Designing a nanobody against a limpet fucolectin-like protein

The target is a fucolectin-1-like protein from the limpet Patella vulgata, and the sequence used may represent just one domain of it.

Target sequence: DPWWQVDLQNTYNITSVTISNRVDDKQDVGHRLSDTSIIVYETTPSPSTAFTVCKFIPGIFGCTIRTFECDGVAIGRWVRITKPTDVLTLCEVEVRGTMI

The binder is a nanobody (VHH) of 126 residues.

Starting sequence: QVQLQESGGGLVQAGGSLRLSCAASERTFRINLVGWFRQGPGKEREFAAAIKRLGDSTYYADSVKGRFTISRDNDKNTVYLQMNSLKPDDTAVYYCAANLEVSTGRNVGEGRYEYWGQGTQVTVSS

Backbone model:
């Protein structure tokens, strides 16, 4: 399963994640973000590490810049964007939160 | 609430140097983004420089790159803007701005900042 991840170096209350794609006039890159999960880890990520789901993005995500607000409280240090299959293609990811 | 207080402005001749200080009421370790903006007479406020805690990254407008240096001193809760080789076009009110939120993005533009100081005047005479 492909993933993108960042270590924020401190524990934060994660409020939102903005995902932006590089857009060409002729390309449909939005379908590449389908059934994508934004998850948050308090401790070092591993296959067995517990996590909190900030947001699940069902279906195809369009070729745009979008901000996803976490559905509930998401406290952690690492933020991961993952999907179950295929290729994960991201231009930029901006994580926002306040230090605890 | 974060309070920001700029200091170090003044009158300087072209080619000279000034160091601006931005003192924060919050520990600078907890402030993820600090930026300096400036507004010249009759002009819109523009980005000059920024420093992010995450990755210790610095950012500069093309107009000041190589002449200005932004730095952070967490022990003094202060961010500095060292301005060298000053030109009359650098004349402006300089504002310190801050955001407590972590941000992993590269956008350091004006909309990213929650807190603003009152500004300090820098005048560069020819």
């Amino acid at each position: 399963d492909p993933w993108w991840q960042v270590d924020l170096q401190n524990t934060y209350n994660i409020t939102s994640v903005t995902i932006s794609n590089r857009v060409d006039d002729k390309q449909d890159v939005g379908h590449r973000l389908s059934d994508t999960s934004i998850i948050v880890y308090e401790t070092t990520p591993s296959p067995s590490t517990a996590f909190t789901v900030c947001k699940f993005i069902p279906g195809i995500f369009g070729c745009t810049i979008r901000t996803f607000e976490c559905d509930g409280v998401a406290i952690g240090r690492w933020v991961r964007i993952t999907k179950p299959t295929d290729v994960l293609t991201l231009c930029e990811v901006e994580v926002r939160g306040t230090m605890i | 609430q974060v309070q920001l207080q700029e200091s170090g402005g003044g009158l300087v001749q072209a080619g000279g140097s000034l160091r601006l200080s931005c003192a924060a009421s919050e520990r600078t370790f907890r402030i993820n983004l600090v930026g300096w903006f400036r507004q010249g007479p009759g002009k819109e406020r523009e980005f000059a420089a920024a420093i992010k805690r995450l990755g210790d990254s610095t950012y500069y407008a093309d107009s000041v790159k190589g002449r200005f240096t932004i730095s952070r001193d967490n022990d003094k809760n202060t961010v500095y803007l060292q301005m060298n080789s000053l030109k009359p076009d650098d004349t402006a009110v300089y504002y310190c701005a801050a955001n407590l939120e972590v941000s992993t993005g590269r956008n350091v533009g004006e909309g990213r900042y929650e807190y603003w100081g009152q500004g300090t005047q820098v005048t560069v005479s020819s």

The site centres on the target's last strand, from E92 to M99, together with a stretch near its N-terminus that includes L8, Q9 and Y12. Both chains are numbered sequentially, with no antibody numbering scheme. All structures and changes in binding described here are computational predictions, and none has been checked by measurement.

At the start, the binder's CDR3 lies against that last strand, CDR1 reaches the target's Y12 and M99, and L54 of CDR2 rests on the target's L8 and Q9. Substitutions are always in the binder. Each variant is built on and compared with the reference, the best design so far.

1. V102E+G105E, computed against the starting design, is strongly negative for binding. In CDR3, V102 lies against the target's Y12, R96 and G97 and shares a backbone hydrogen bond with G97, while G105 just grazes V93 and E94. The variant has no reliable pose, so its contacts are unknown. Plausibly, one carboxylate is costly to bury in the valine's place and the other is repelled by the target's E94.

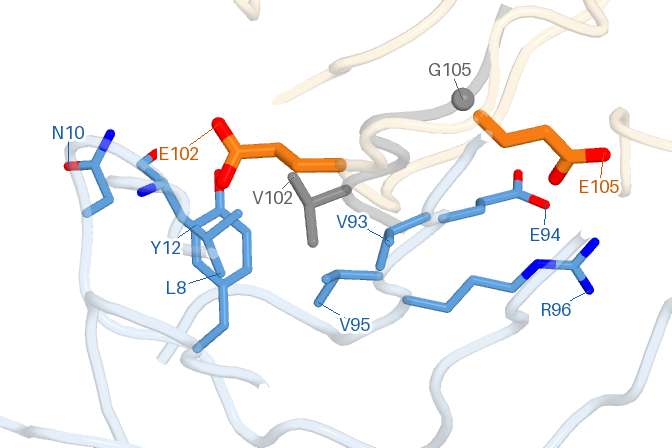
V102E+G105E laid onto the earlier design's pose near the target's Y12, E94 and R96, with old side chains gray, new ones orange and target residues blue. Each close-up shows one of several predicted models, with close polar atoms joined by dashes; the text counts only contacts that most of the models share.

2. E101Q+V102D probably impairs binding. E101 only brushes the target's T15 and R96 to T98, and glutamine keeps its shape while removing its charge. Aspartate again puts an acid where the valine made nonpolar contact. No dependable pose emerges, but the two variants together suggest that position 102 prefers a hydrophobic side chain, despite the target's R96 nearby.

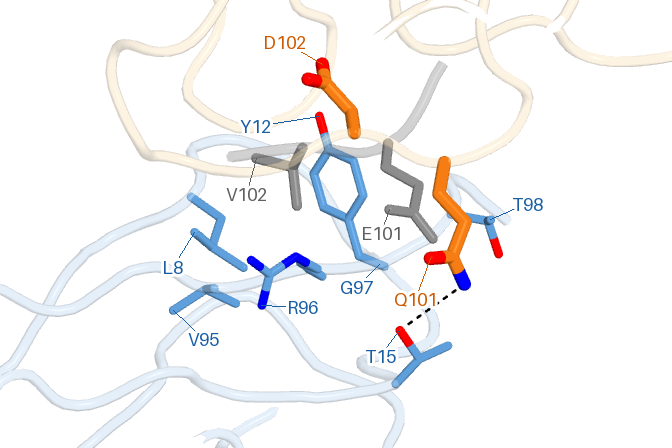
E101Q+V102D with the target's Y12, T15, R96 and G97.

3. The R53T+S103Q variant should bind the target less tightly than the reference. R53 in CDR2 sits at the fringe, near the target's Q9 and N10, whereas S103 touches and hydrogen-bonds to E94. Glutamine may be too long to reproduce that bond, though the variant's placement is uncertain and either substitution could be responsible.

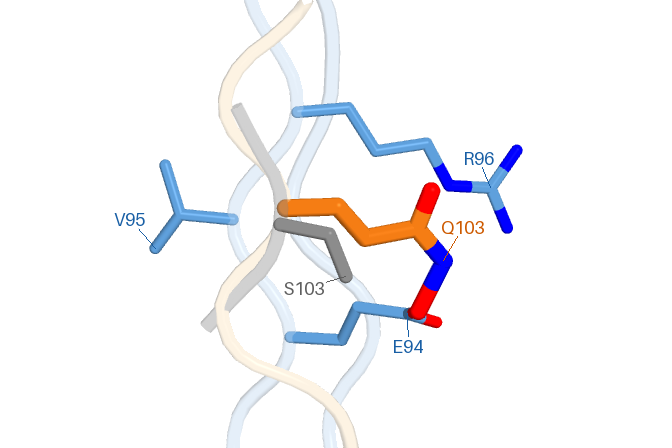
S103Q beside the target's E94, V95 and R96.

4. Against the target, the T104Y+G105N form is predicted to perform far worse than the reference. T104 fits against the target's V6 and V95 and hydrogen-bonds to the backbone of V93 and V95. A threonine suits a strand edge, being compact and offering a hydroxyl close to its own main chain. Tyrosine carries its hydroxyl much farther out, and asparagine adds bulk next door. Crowding is a reasonable guess, with no trustworthy pose to confirm it.

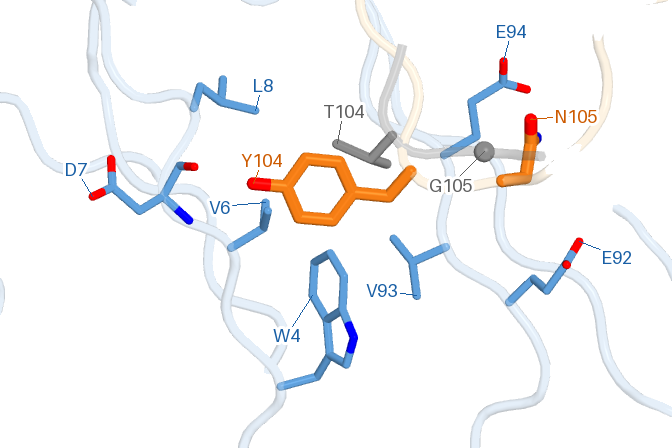
T104Y+G105N superimposed on the earlier design's pose, among the target's V6, L8, V93 and E94.

5. According to the prediction, the L54R+R106F variant binds the target worse than the reference. L54 gives CDR2 its contact with the target's L8 and Q9, and a charged arginine looks a poor substitute beside a leucine. R106 in CDR3 hardly reaches E92. The model cannot place this variant with confidence, so the two effects stay entangled.

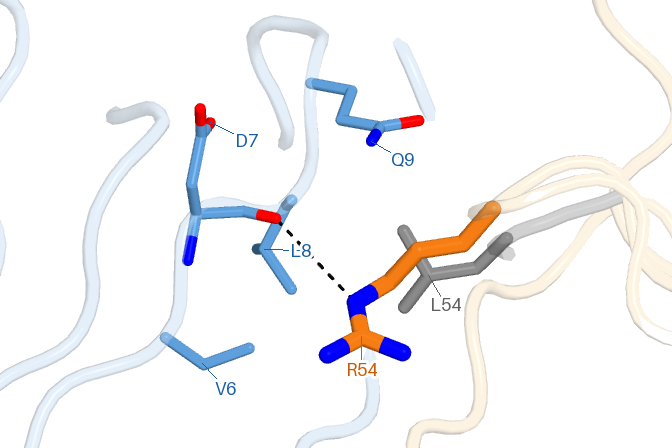
L54R next to the target's D7, L8 and Q9.

6. The R106T+R112L variant, set against the reference, is a roughly equivalent binder in the model. T106 turns a glancing contact with the target's E92 into hydrogen bonding through both backbone and side chain, and the binder's N32 settles against Y12. L112 gives up the arginine's salt bridge to E94, but also relieves its closeness to the positively charged R96. Gains and losses may simply cancel, and the starting design remains the reference.

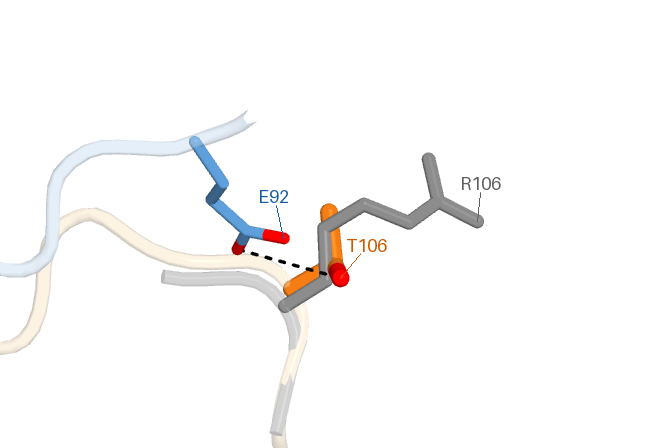
R106T beside the target's E92.

7. Computed against the reference, R30G+G55Y+V102I+S103I is positive for binding. G30 forfeits the arginine's hydrogen bond to the backbone of the target's M99. Y55 fills out a position that hardly touched the target, leaning on Q9 and hydrogen-bonding to the backbone of D7. I102 keeps the backbone bond to G97 and the contact with Y12, and reaches L8 in place of R96. I103 trades the serine's bond to E94 for contact with R96, whose long side chain offers nonpolar surface.

Elsewhere, the binder's E101 meets T98, and T104 leaves V6 but gains a main-chain bond with V95. Added nonpolar contact and closer strand pairing may outweigh the lost bonds, though no one substitution can be credited. All four are carried forward in the new reference.

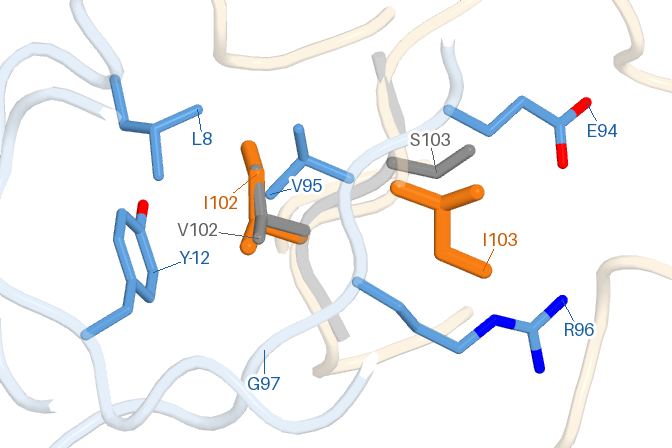
V102I+S103I among the target's L8, Y12, E94, R96 and G97.

8. I103F+T104L probably weakens binding. I103 rests on the target's R96, while T104 is hydrogen-bonded to the backbone of V93 and V95. Both replacements are larger, neither has the β-branching that favors an extended strand, and leucine has no hydroxyl. The pose is unresolved, but more hydrophobic bulk does not seem to be enough here.

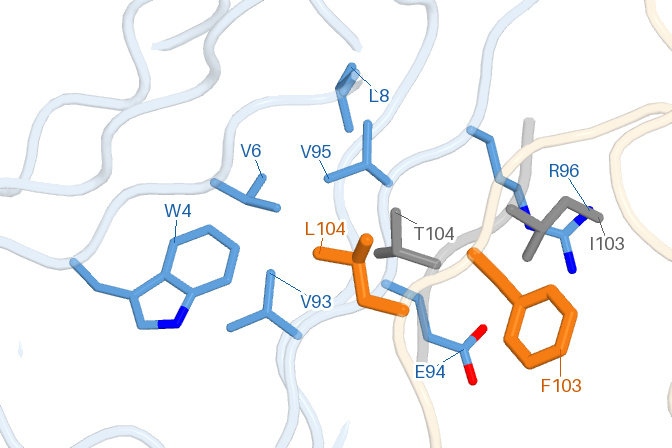
I103F+T104L near the target's V93, E94, V95 and R96.

9. The Y55D+I102V+I103S+T104I variant should bind less tightly than the reference. Positions 102 and 103 revert to their starting residues, and aspartate replaces the ring that lay on the target's Q9, bringing an acid near D7. Isoleucine keeps the branching of T104 but lacks a hydroxyl to offer the target's backbone. With four changes and no credible pose, the loss cannot be apportioned.

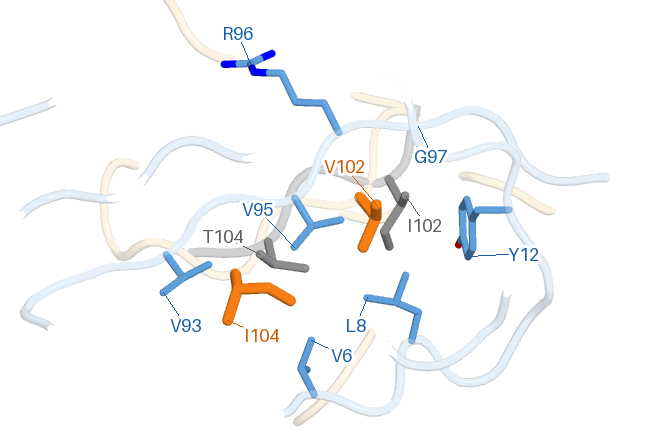
I102V+T104I with the target's L8, Y12, V93, V95 and G97.

10. The G105L+R112G form is expected to perform worse against the target than the reference. G105 skims the target's E92 to E94, where a leucine may not fit, and glycine at 112 removes the salt bridge to E94. The model settles on no clear pose. Since that bridge was lost without net cost in variant 6, its absence need not be the whole explanation.

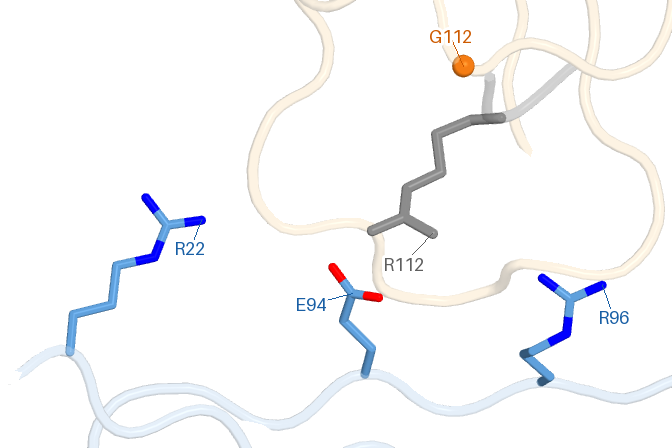
R112G near the target's R22, E94 and R96.

11. The prediction has N32L+I103E binding the target worse than the reference. In CDR1, L32 cannot make the asparagine's hydrogen bond to the target's Y12 and only grazes M99. E103 still lies against R96, but brings its negative charge close to E94, which probably undercuts any attraction to the arginine. The binder's L54 also loses Q9, and E101 loses T98.

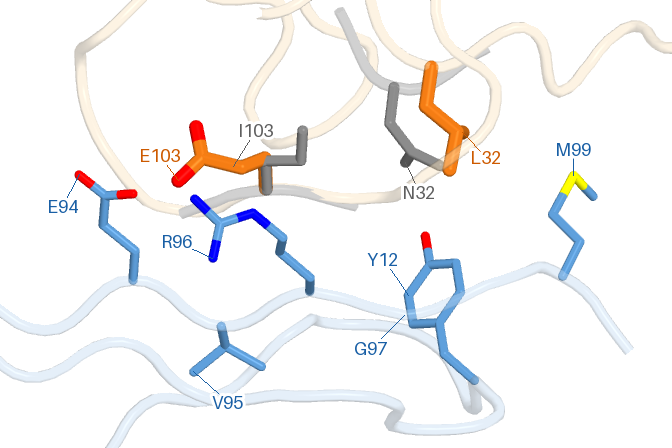
N32L+I103E with the target's Y12, E94, R96 and M99.

12. Set against the reference, G30Y+Y55R+E101Y+I103S is predicted to be a much weaker binder. In the reference, E101 forms a salt bridge with the target's R96 and touches T98, and tyrosine cannot supply that charge. The variant also removes the ring on Q9 and the isoleucine on R96, and adds bulk near M99. No reliable pose is found, and disturbing all three CDRs at once leaves the cause open.

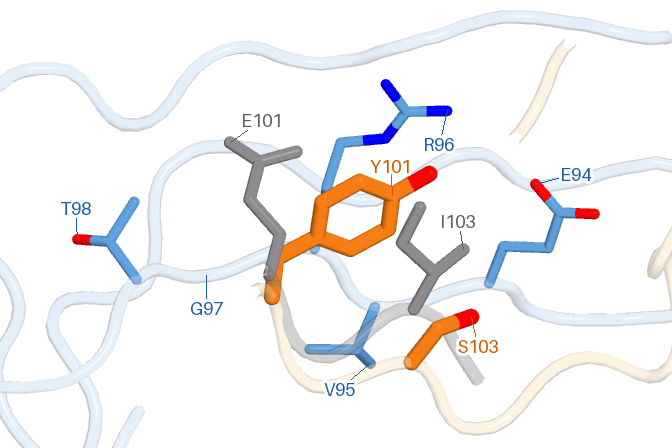
E101Y+I103S overlaid on the earlier design's pose, by the target's E94, R96 and T98.

13. The computed outcome for F29N+R106F is positive for binding. Position 29 only brushes the target's M99, before and after. R106, which in this reference forms a salt bridge with E92, gives way to a phenylalanine that lies against E92 and hydrogen-bonds to it through the backbone. The interface also rearranges: the binder's N32 switches from Y12 to the backbone of G97, R53 meets M99, E101 pairs its backbone with G97, and I102 leaves L8 and Y12.

This looks like CDR3 shifting along the target strand. R106F was also part of variant 5, so the loss there may have come from L54R or from the different background. Both substitutions enter the new reference.

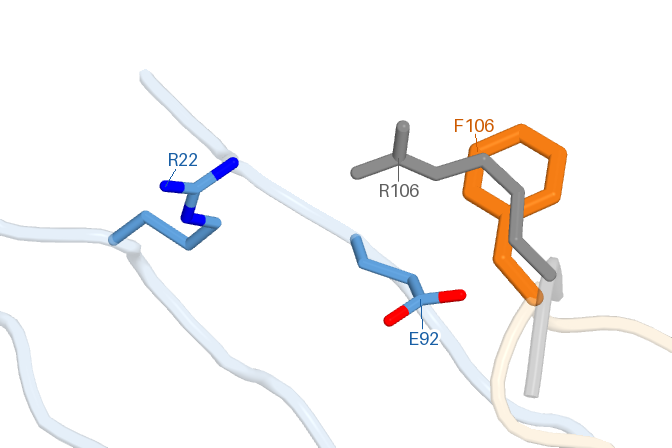
R106F with the target's R22 and E92.

14. E101D+G105H probably impairs binding severely. The shorter D101 keeps the backbone bond to the target's G97 and the contact with R96, but no longer nestles against G97 and T98. H105 makes only slight contact with E92 to E94, while on either side of it T104 loses its main-chain bond with V95 and F106 its bond to E92. The histidine may be lifting the loop off the strand, although the aspartate could contribute.

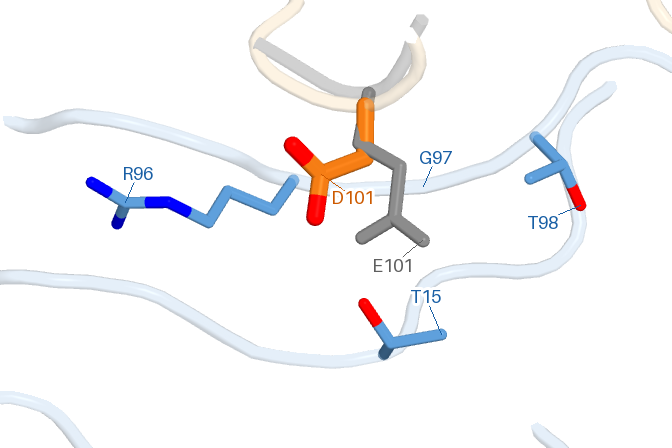
E101D beside the target's T15, R96, G97 and T98.

15. The I102L+G105P variant should bind more tightly than the reference. L102 lies against the target's E94 and R96, just as I102 now does, and P105 scarcely touches E94. The substituted residues' own contacts therefore explain little. F106, however, gains T18 and V93 and moves its backbone bond from E92 to E94, while Y55 loses its bond to D7 and T104 some contact with V95. Proline may hold the loop in a shape that seats the phenylalanine better, though its effect is not isolated. The pair is kept, making this the reference.

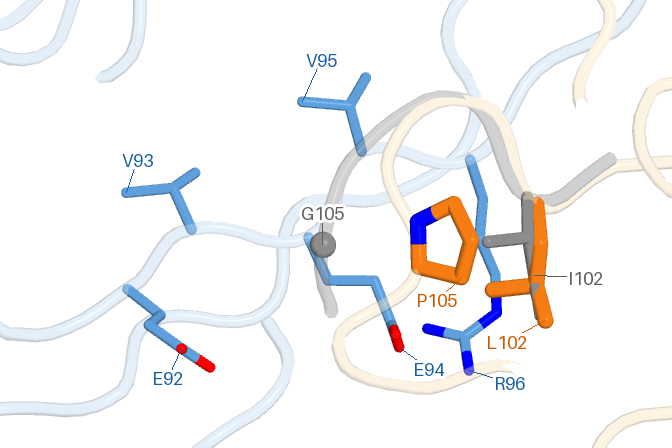
I102L+G105P along the target's strand from E92 to R96.

16. Against the target, N32Q+R112G is modelled as performing worse than the reference. The longer Q32 touches and hydrogen-bonds to the target's Y12, abandoning the asparagine's bond to the backbone of G97. G112 makes no lasting contact, so the salt bridge to E94 disappears, and the binder's I103 comes away from R96. The new bond to Y12 apparently does not repay these losses.

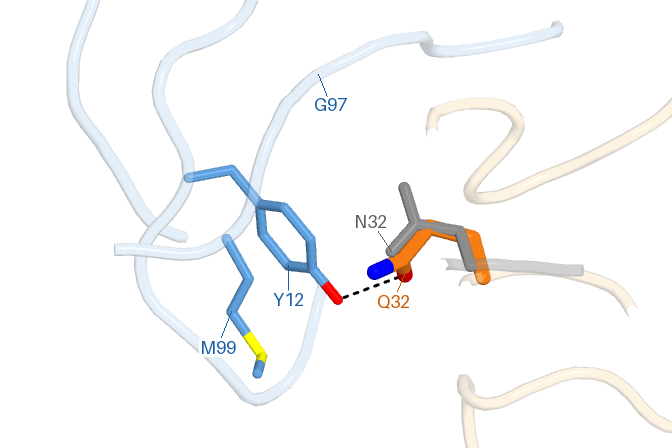
N32Q with the target's Y12, G97 and M99.

17. According to the prediction, L102A+I103A binds far worse than the reference. A102 retains the target's E94 but loses R96. I103 by now occupies a patch formed by L8, Y12, V95, R96 and G97; alanine keeps the backbone bond with V95 but no longer reaches R96 or G97. Hydrogen bonds reshuffle too, with the binder's N32 returning to Y12, R53 gaining L8 and N10, Y55 losing Q9 and E101 losing T15. Backbone pairing seems insufficient without side chains large enough to cover this surface.

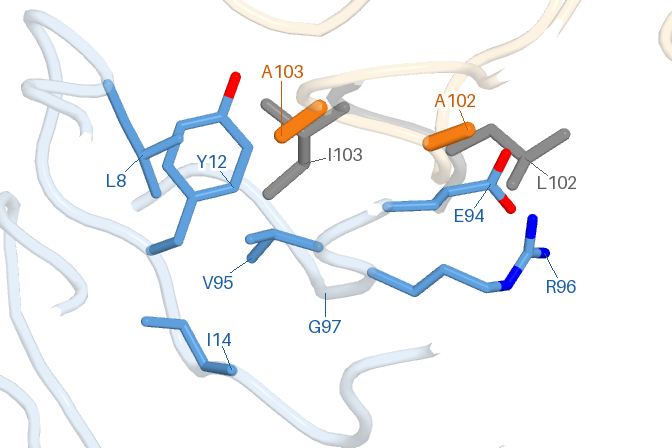
L102A+I103A among the target's L8, Y12, E94, V95, R96 and G97.

The best design overall is variant 15, which carries F29N+R30G+G55Y+V102L+S103I+G105P+R106F relative to the start. It is predicted to bind far better than the starting nanobody, and its interface is modelled with confidence.

Final sequence: QVQLQESGGGLVQAGGSLRLSCAASERTNGINLVGWFRQGPGKEREFAAAIKRLYDSTYYADSVKGRFTISRDNDKNTVYLQMNSLKPDDTAVYYCAANLELITPFNVGEGRYEYWGQGTQVTVSS

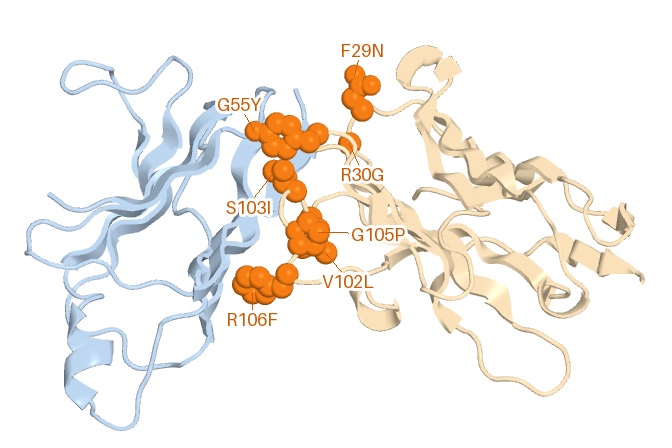
The final complex, with the target pale blue, the binder pale orange and the side chains that differ from the start as orange spheres.

The predictions favor a binder whose CDR3 pairs with the target's last strand, with main-chain bonds from E101 to the target's G97 and from I103 and T104 to V95. Position 101 does best as glutamate, reaching T15 and T98. Positions 102 and 103 want medium-sized aliphatic side chains, one over E94 and R96 and the other against L8 and Y12. Threonine suits 104, where it bonds to the target's backbone, followed by proline at 105 and phenylalanine at 106 over T18 and E92 to E94. Around this core, the favored design has N32 bonded to G97, L54 and Y55 against the L8 and Q9 loop, and R112 paired with E94.

The predictions disfavor acids at 102 or 103, trimming both to alanine, larger side chains lacking threonine's short hydroxyl at 104, and anything tried at 105 other than glycine or proline. Because every variant changes several residues, these preferences are best treated as combinations that suit the modelled site.